Engineer: The target is a copper-binding protein from Bacteroidota.

Target sequence: MLNARPVLVKTILAGAFLMFAGAANAQCRSFAKNKCVPELAPFKFNESFNAAQLAPGEEAEVKLTFYSGQEYRVKVCTHPILGEVNWKLVDENNKIVFESLADNPKPHFDLKAASTVPMKVVVWVPTRDTGDMVHVGCVAILMGFKE

Starting minibinder: DNEMRIRGRGNPRVRRIREELEREFYRPFGQEALRRLERYRREGLSADEIEARIYRLEEEYFEEYQRELQQRLRQ

Modelled complex:
Amino acid sequence: MLNARPVLVKTILAGAFLMFAGAANAQCRSFAKNKCVPELAPFKFNESFNAAQLAPGEEAEVKLTFYSGQEYRVKVCTHPILGEVNWKLVDENNKIVFESLADNPKPHFDLKAASTVPMKVVVWVPTRDTGDMVHVGCVAILMGFKE
Amino acid sequence: DNEMRIRGRGNPRVRRIREELEREFYRPFGQEALRRLERYRREGLSADEIEARIYRLEEEYFEEYQRELQQRLRQ
């Protein structure tokens, strides 16, 4: 009932909806924008905020299209509270093009597309000794390109 | 715009508690963000400066959410 609030709410609404609903995925978009996108340099971020909160044992994927003649950087970025994750880039035949494992993580994968191809980034969070703590955190799957 | 697809091999109890906490933190963050936005506009901050400050507020709420999540999981 924003309209039931006094003058305070009225002045805020004139500007923009910066009232993020507080969903965990909205928070992960902000994490990706502020902590992850700068690490794509010198590649320019493609403005697709593929980010979500993941827990141990969860898996996520994103389909990406790589256009012929273009150079790309693919990066999976995680909040430190989650720890390192596993991820891979697979082609349309499910052949592994690149893989980064949590016990030997790679910072990103760069490629130049010889033809226009769809691929998929798959992330899976290791199941760890969960003792007393379960760490849940943001994962972002980012793509950058060279102009 | 978020084309991530998540598959559940995760713990159903974690997912349920996570969903409960997302609802519980949703309104307080939104209310505080509105108060902060009004203040920053009066102070003359740019849109980019306001966004950075709201991001910091989101981090504070995420840390509190994370602490509460861990406590409920310990039961």

Analyst: Every structure and binding outcome here comes from prediction rather than measurement.

Engineer: The first trial is Tyr26→Asp in the binder's first helix, where tyrosine only grazes target Ala23. Does the binder become less sticky?

Analyst: No, it is predicted to become far stickier, making this the running best. Asp26 rests against target Gly22 and hydrogen-bonds to the Ala23 backbone. A short hydrogen-bond acceptor probably suits this exposed backbone. The pose also shifts, bringing binder Val14 onto target Val134.

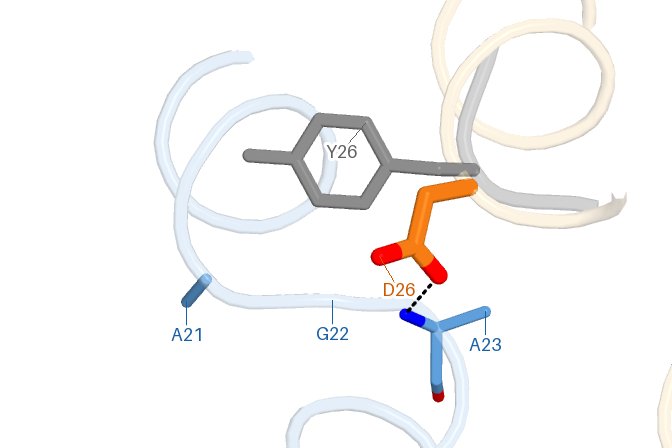
Tyr26→Asp beside target Gly22 and Ala23, with the old side chain gray, the new one orange and target residues blue. These views use one predicted model apiece and draw its polar contacts as dashes; a bond that most other predictions lack is treated as absent in the text.

Engineer: Binder loop residue Met4 nestles among target Asn50, Ala51, Ala52, Ala60, Val62, Val139 and Ile141, while first-helix Leu34 touches target Gly15 and Met19. Verdict on Met4→Ile with Leu34→Trp?

Analyst: Detrimental, by prediction, so neither stays. Ile4 misses target Val62 and Val139, and Trp34 keeps only target Met19. Branched isoleucine may lack methionine's reach, though either swap could be responsible.

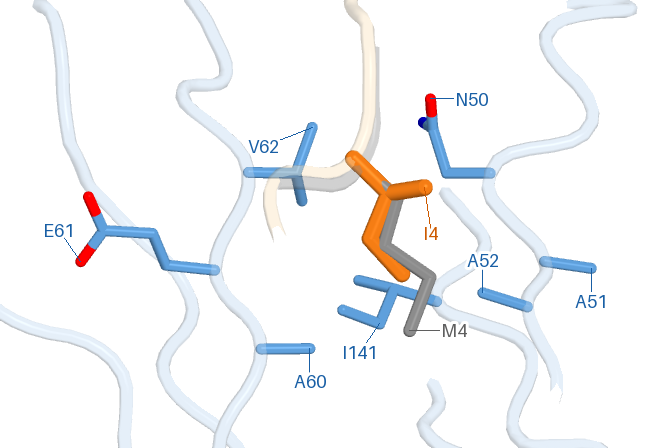
Met4→Ile among target Ala51, Ala52, Ala60, Val62 and Ile141.

Engineer: In the binder's second helix, Phe62 contacts target Gln27, His79, Ile81 and Gly137. Binder Gln70 touches target Met133 and hydrogen-bonds to the Val134 backbone. With Phe62→Leu and Gln70→Asn, does it hold on as well?

Analyst: Yes, and even better in the prediction, so both carry forward. Leu62 meets target Gln53, while Asn70 keeps glutamine's contacts and adds packing against target Val134. The pose shifts, perhaps because smaller side chains let the helix settle differently, but neither swap is isolated.

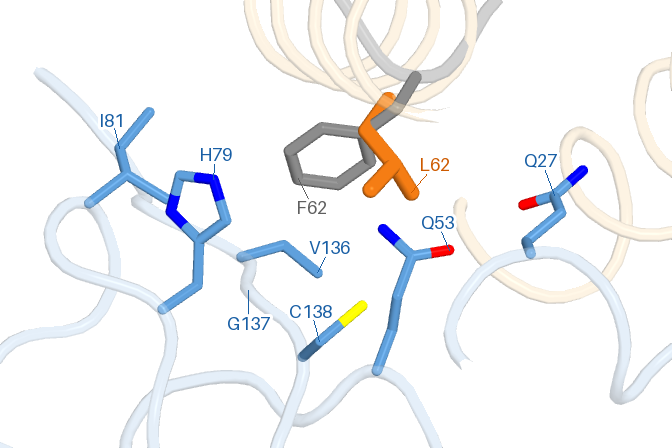
Phe62→Leu with target Gln27, Gln53, His79 and Ile81.

Engineer: Next come Asn2→Ala, Gln66→Leu and Leu73→Tyr. Binder loop residue Asn2 touches target Asn50 and hydrogen-bonds to Asn25 and the Ala51 backbone. Second-helix Gln66 touches target Ile81 and His135 and bonds to the Val134 and Val136 backbones, while binder Leu73 leans on target Val134. Should I worry about binding?

Analyst: Yes, it is predicted to worsen sharply, and the running best stands. No reliable pose emerges, so the new contacts are unknown. Removing two hydrogen-bonding side chains may contribute.

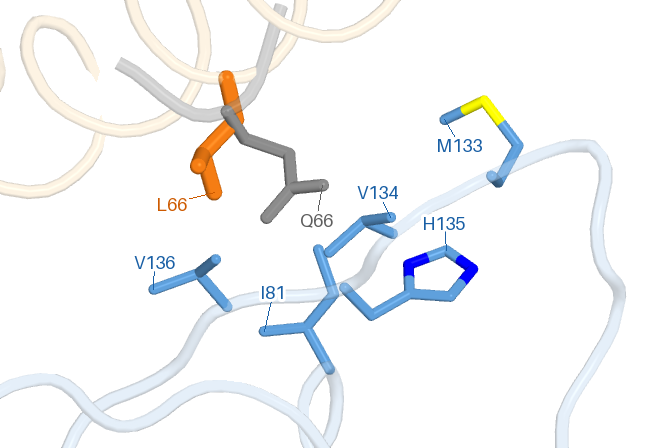
Gln66→Leu, laid onto the earlier design's pose, near target Ile81, Val134, His135 and Val136.

Engineer: Binder loop residue Gly8 pairs backbone to backbone with target Glu59, and Gln66 still bonds to target Val134 and Val136. Does Gly8→Arg with Gln66→Asn improve binding?

Analyst: No, the prediction is roughly neutral, and the pair is set aside. Arg8 forms a salt bridge with target Glu58, while Asn66 keeps the bond to target Val136 but not Val134. Binder Met4 also loses some packing, so gains and losses may cancel.

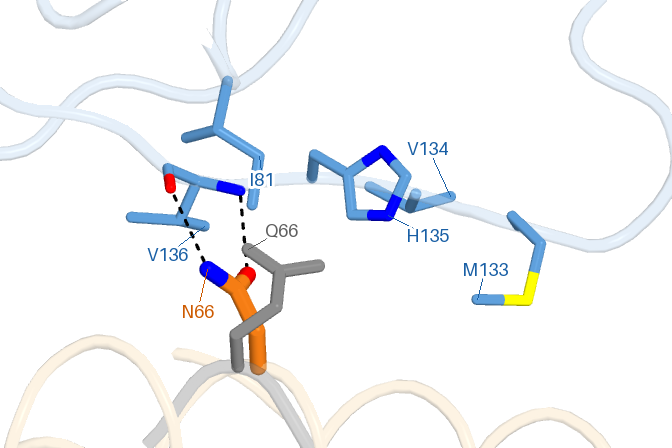
Gln66→Asn beside target Val134, His135 and Val136.

Engineer: Now Gln66→Asn comes with Ile6→Val and Tyr55→Glu. Binder loop residue Ile6 skims target Leu54, Glu59 and Ala60, and second-helix Tyr55 lies against target Ser30, Phe31, Asn34 and Lys35. Does the binder become less sticky?

Analyst: No, it is modelled as stickier, and all three join the running best. Val6 packs against target Leu54, and Asn66 again bonds to target Val136. Glu55 keeps tyrosine's neighbours, adding a hydrogen bond to target Asn34 and a salt bridge to Lys35. Snugger packing or charge pairing could help, but the credit can't be divided.

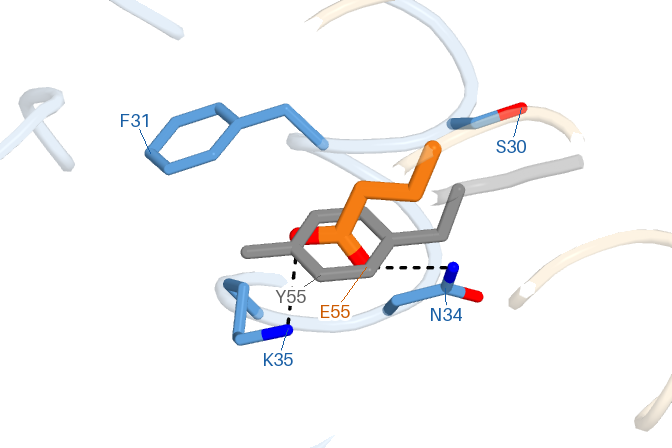
Tyr55→Glu against target Ser30, Phe31, Asn34 and Lys35.

Engineer: Binder Arg42, in the first helix, has no lasting target contact, and Leu73 touches target Val134. Verdict on Arg42→Glu with Leu73→Phe?

Analyst: Predicted to be detrimental, so both are dropped. Phe73 adds target Asp132, and Glu42 finds no partner. The pose shifts and binder Asp26 loses its bonds to target Ala24 and Gln27, which may outweigh the added packing.

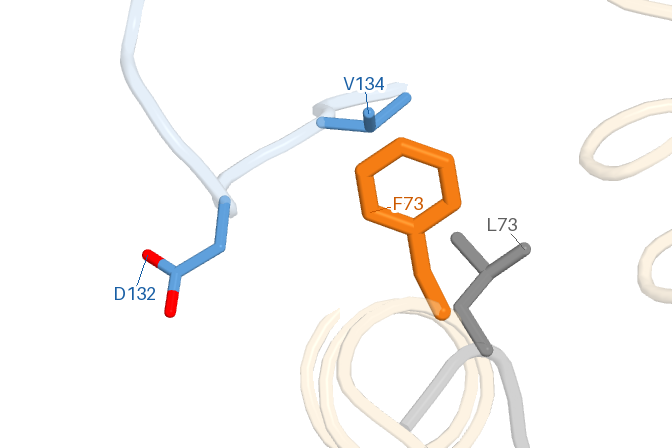
Leu73→Phe near target Asp132 and Val134.

Engineer: The binder's second-helix Glu58 touches target Gln27 and Cys28, and hydrogen-bonds to Ser30 and the backbone from Arg29 to Phe31. Does the Glu58→Phe variant hold on as well?

Analyst: No, its predicted hold is far weaker, so the running best is unchanged. Phe58 touches only target Gln27. Glutamate seems to cap the start of a target helix, and here the ring gives up those bonds for little packing.

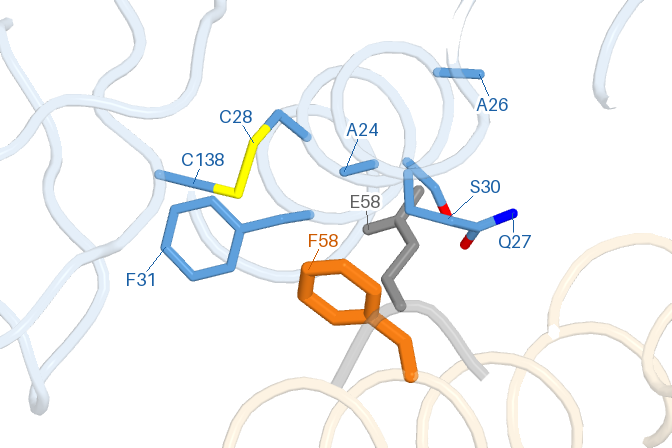
Binder Glu58→Phe beside target Gln27, Cys28, Ser30 and Phe31.

Engineer: Binder loop residue Gly10 brushes target Pro56, Gly57 and Glu58, while Asn70 touches target Met133 and bonds to the Val134 backbone. Should Gly10→Gln with Asn70→Leu worry me?

Analyst: Yes, predicted binding is much worse, and neither is kept. There is no dependable pose to inspect. Leucine's side chain cannot hydrogen-bond, and the loop may need glycine's flexibility, but both explanations are conjecture.

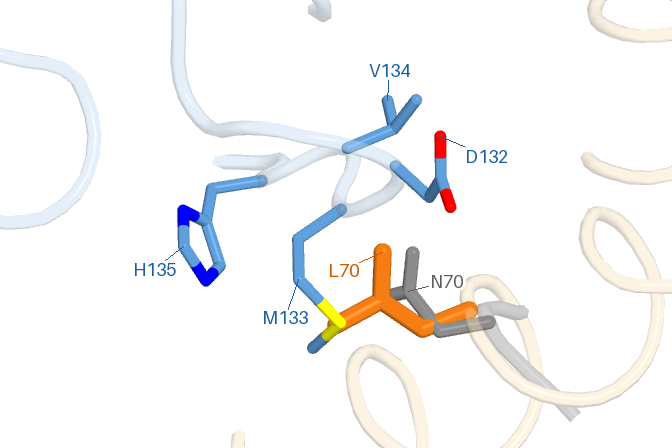
Asn70→Leu, laid onto the earlier design's pose, near target Met133 and Val134.

Engineer: Binder Asp26 now touches target Ala23 and bonds to Gln27 and the Ala24 backbone. Further along the first helix, Glu38 touches target Leu13. Does Asp26→Gln with Glu38→Asp improve binding?

Analyst: No, it makes computed binding far worse, so both are discarded. Gln26 still touches target Ala23 but loses the hydrogen bonds, and the shorter Asp38 has no stable contact. Either loss could matter.

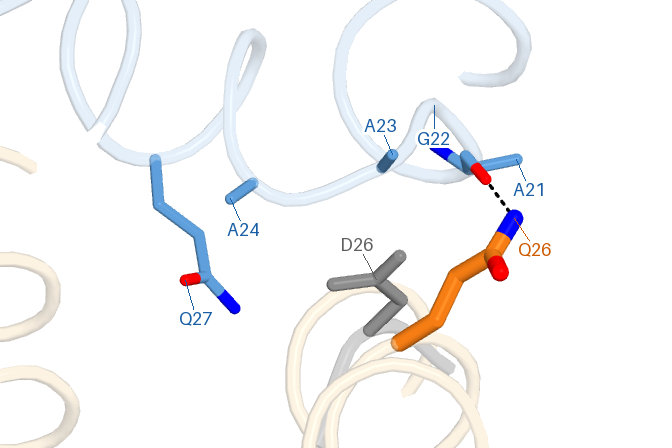
Asp26→Gln with target Ala23, Ala24 and Gln27.

Engineer: Binder Glu55 sits against target Ser30 and Phe31, bonds to Asn34 and pairs with Lys35. With Glu55→Phe, does the binder become less sticky?

Analyst: No, it is predicted to be about equally sticky, and Glu55 stays. The ring lies against target Ser30, Asn34 and Lys35. Packing can apparently stand in for the polar contacts, so the salt bridge looks optional.

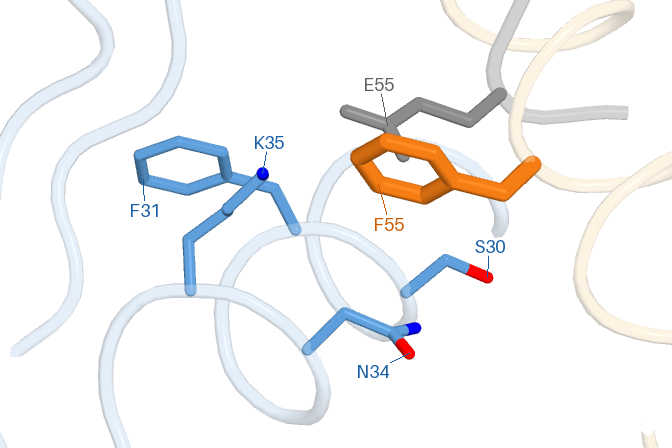
Glu55→Phe against target Ser30, Asn34 and Lys35.

Engineer: Binder loop residue Arg9 forms a salt bridge with target Glu59, and first-helix Phe29 rests on target Gln27. Verdict on Arg9→Pro with Phe29→Gln?

Analyst: Detrimental in the prediction, so the running best stands. Pro9 only grazes target Gly57, and Gln29 has no consistent partner. Losing the charge pair, the ring's packing or both probably explains it.

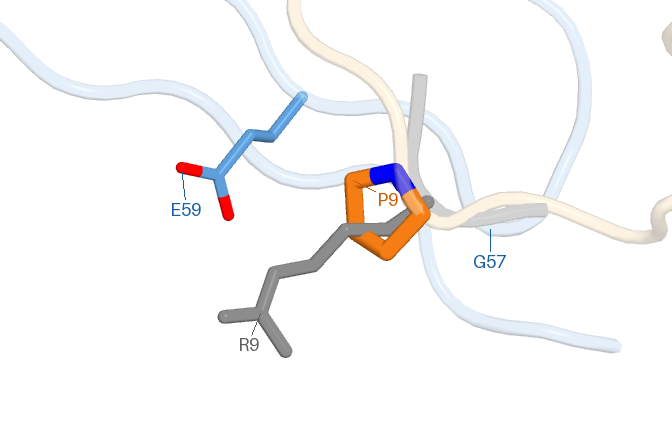
Arg9→Pro near target Gly57 and Glu59.

Engineer: The binder's second-helix Glu51 pairs with target Arg29, bonds to Ser30 and Asn34, and touches Lys33. Binder Asn66 touches target His135 and bonds to the Val136 backbone. With Glu51→Asp and Asn66→Met, does it hold on as well?

Analyst: No, it is expected to hold far less well, and neither stays. In a shifted pose, Asp51 loses its contacts, while Met66 touches target Gln53, Val136 and Gly137 without the backbone bond. The new packing probably cannot repay the lost polar contacts.

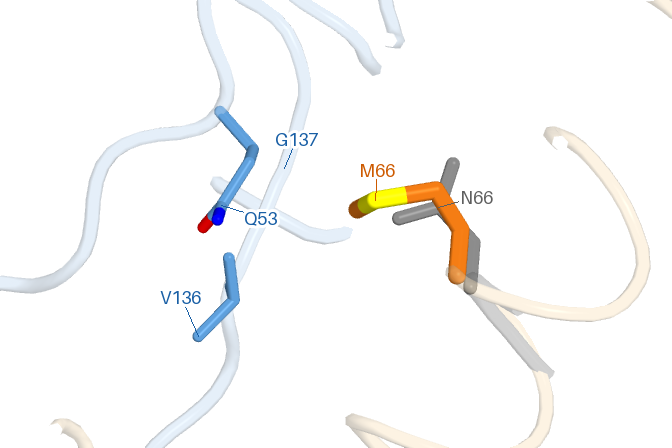
Asn66→Met near target Gln53, Val136 and Gly137, with the old binder laid onto the new pose.

Engineer: Asp26→His alone replaces the aspartate that bonds to target Ala24 and Gln27. Should I be worried?

Analyst: Yes, binding is predicted to worsen, so Asp26 remains. His26 leans on target Phe20 and makes neither bond. This single swap supports the idea that the site prefers a compact carboxylate to a ring.

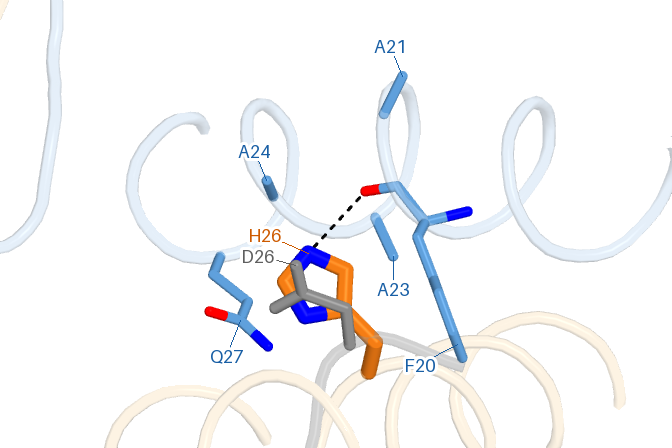
Asp26→His with target Phe20, Ala24 and Gln27.

Engineer: In the binder's first helix, Phe25 just skims target Gln27 and Arg41 has no regular partner. Does Phe25→Val with Arg41→Glu improve binding?

Analyst: No, predicted binding is worse, and both are dropped. Neither new residue engages the target, so local contacts don't explain it. The effect may be indirect, as binder Asn2 and Glu3 lose bonds to target Ala51 and Asn50.

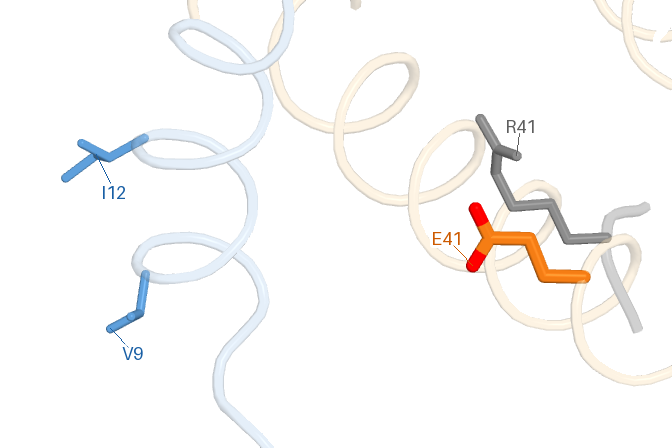
Arg41→Glu with target Val9 and Ile12.

Engineer: Consider Arg5→Val, Asp26→Val and Arg41→Ile. Binder loop residue Arg5 pairs its backbone with target Glu61, Asp26 bonds to target Ala24 and Gln27, and binder Arg41 remains unengaged. Does the binder become less sticky?

Analyst: Yes, far less sticky by prediction, so none carries forward. Val5 keeps the backbone pairing, Ile41 finds no partner, and Val26 merely brushes target Phe20 and Gln27. Losing aspartate's bonds fits the earlier trials, though the other swaps may contribute.

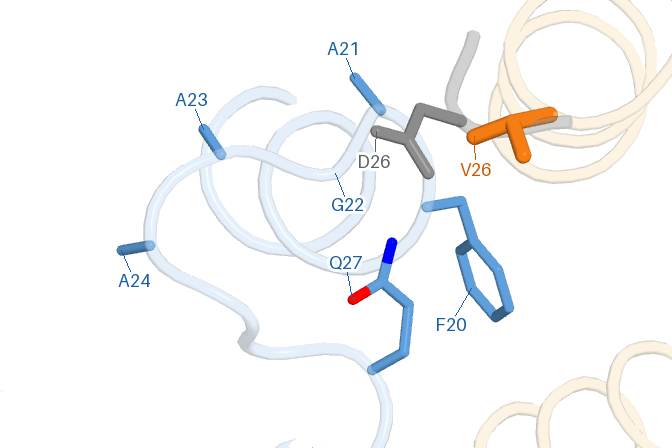
Asp26→Val near target Phe20, Ala24 and Gln27.

Engineer: The binder's first-helix Arg18 touches target Ala55 and Val136, bonds to the Gln53 backbone and pairs with target Glu58. The binder's own Glu58 bonds to the target backbone from Arg29 to Phe31. Verdict on Arg18→Met with Glu58→Phe?

Analyst: Beneficial, by prediction, and both enter the running best. Met18 lies across target Gln53, Leu54, Ala55 and Val136, while binder Arg15 takes up the salt bridge to target Glu58. Phe58 now reaches target Phe31, His79 and Cys138 as well as Gln27. Since Phe58 alone fares far worse, Met18 may let the ring seat more fully, although Met18 is not tested alone.

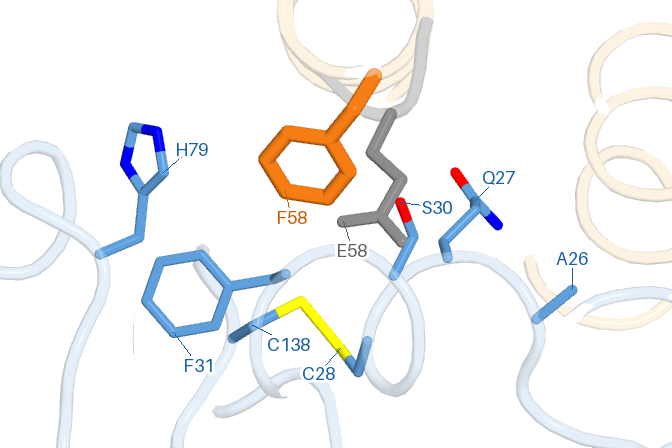
Binder Glu58→Phe among target Gln27, Phe31, His79 and Cys138.

Engineer: Binder Met18 covers that patch around target Leu54, and second-helix Glu59 hydrogen-bonds to target His79. With Met18→Val and Glu59→His, does the binder hold on as well?

Analyst: No, its modelled hold is much weaker, and neither is kept. Val18 scarcely reaches target Gln53 and Val136, and His59 only grazes target His79. Valine is probably too short, but the lost hydrogen bond could matter too.

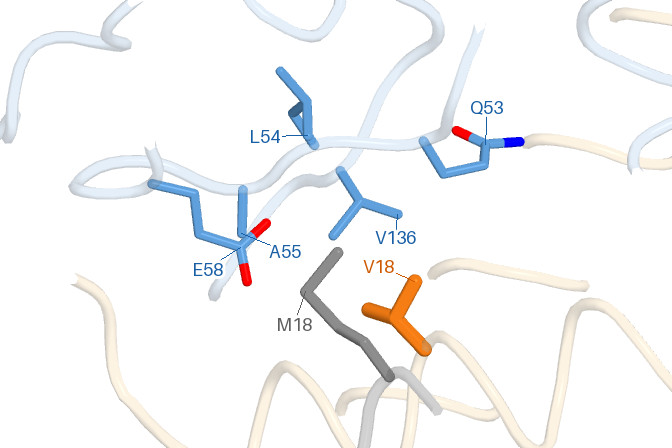
Met18→Val beside target Gln53, Leu54, Ala55 and Val136.

Engineer: Which design is best overall?

Analyst: The one carrying Ile6→Val, Arg18→Met, Tyr26→Asp, Tyr55→Glu, Glu58→Phe, Phe62→Leu, Gln66→Asn and Gln70→Asn. It is predicted to bind far better than the start, with a confidently modelled interface.

Its sequence is: DNEMRVRGRGNPRVRRIMEELEREFDRPFGQEALRRLERYRREGLSADEIEARIERLFEEYLEEYNRELNQRLRQ

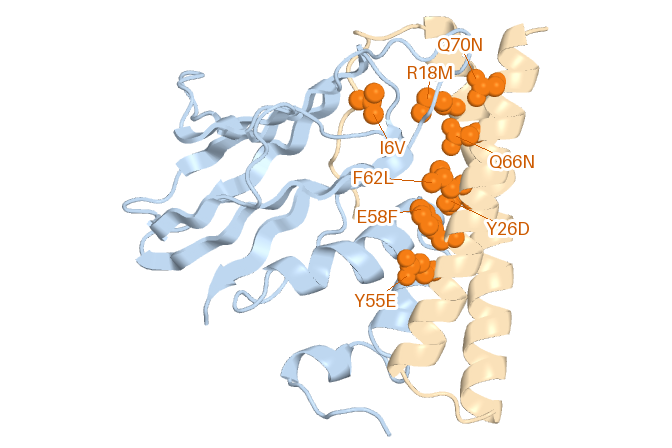
The final complex, with the target pale blue, the binder pale orange and side chains that differ from the start as orange spheres.

Engineer: What does this target want from a binder?

Analyst: The predictions favor an opening loop that pairs its backbone with target Glu59 and Glu61, with binder Arg7, Arg9 and Arg15 meeting target Glu58 and Glu59. They favor long, flexible hydrophobic side chains at binder positions 4 and 18, reaching target Val62 and Val139 from the first, and Leu54 and Val136 from the second.

The clearest preference is aspartate at binder position 26, which ends up bonding to the target backbone from Asn25 to Gln27. Amides at binder positions 66 and 70 suit the backbone of target Val136 and Val134. Binder position 55 accepts glutamate or phenylalanine, whereas Phe58 is favored only alongside Met18, where its ring reaches target Phe31, His79 and Cys138.

The predictions argue against replacing Asp26 and, less certainly because those swaps come in groups, against short branched residues at binder positions 4 and 18 or nonpolar ones at 66 and 70. They generally disfavor giving up hydrogen bonds to the target's backbone unless well-seated packing takes their place.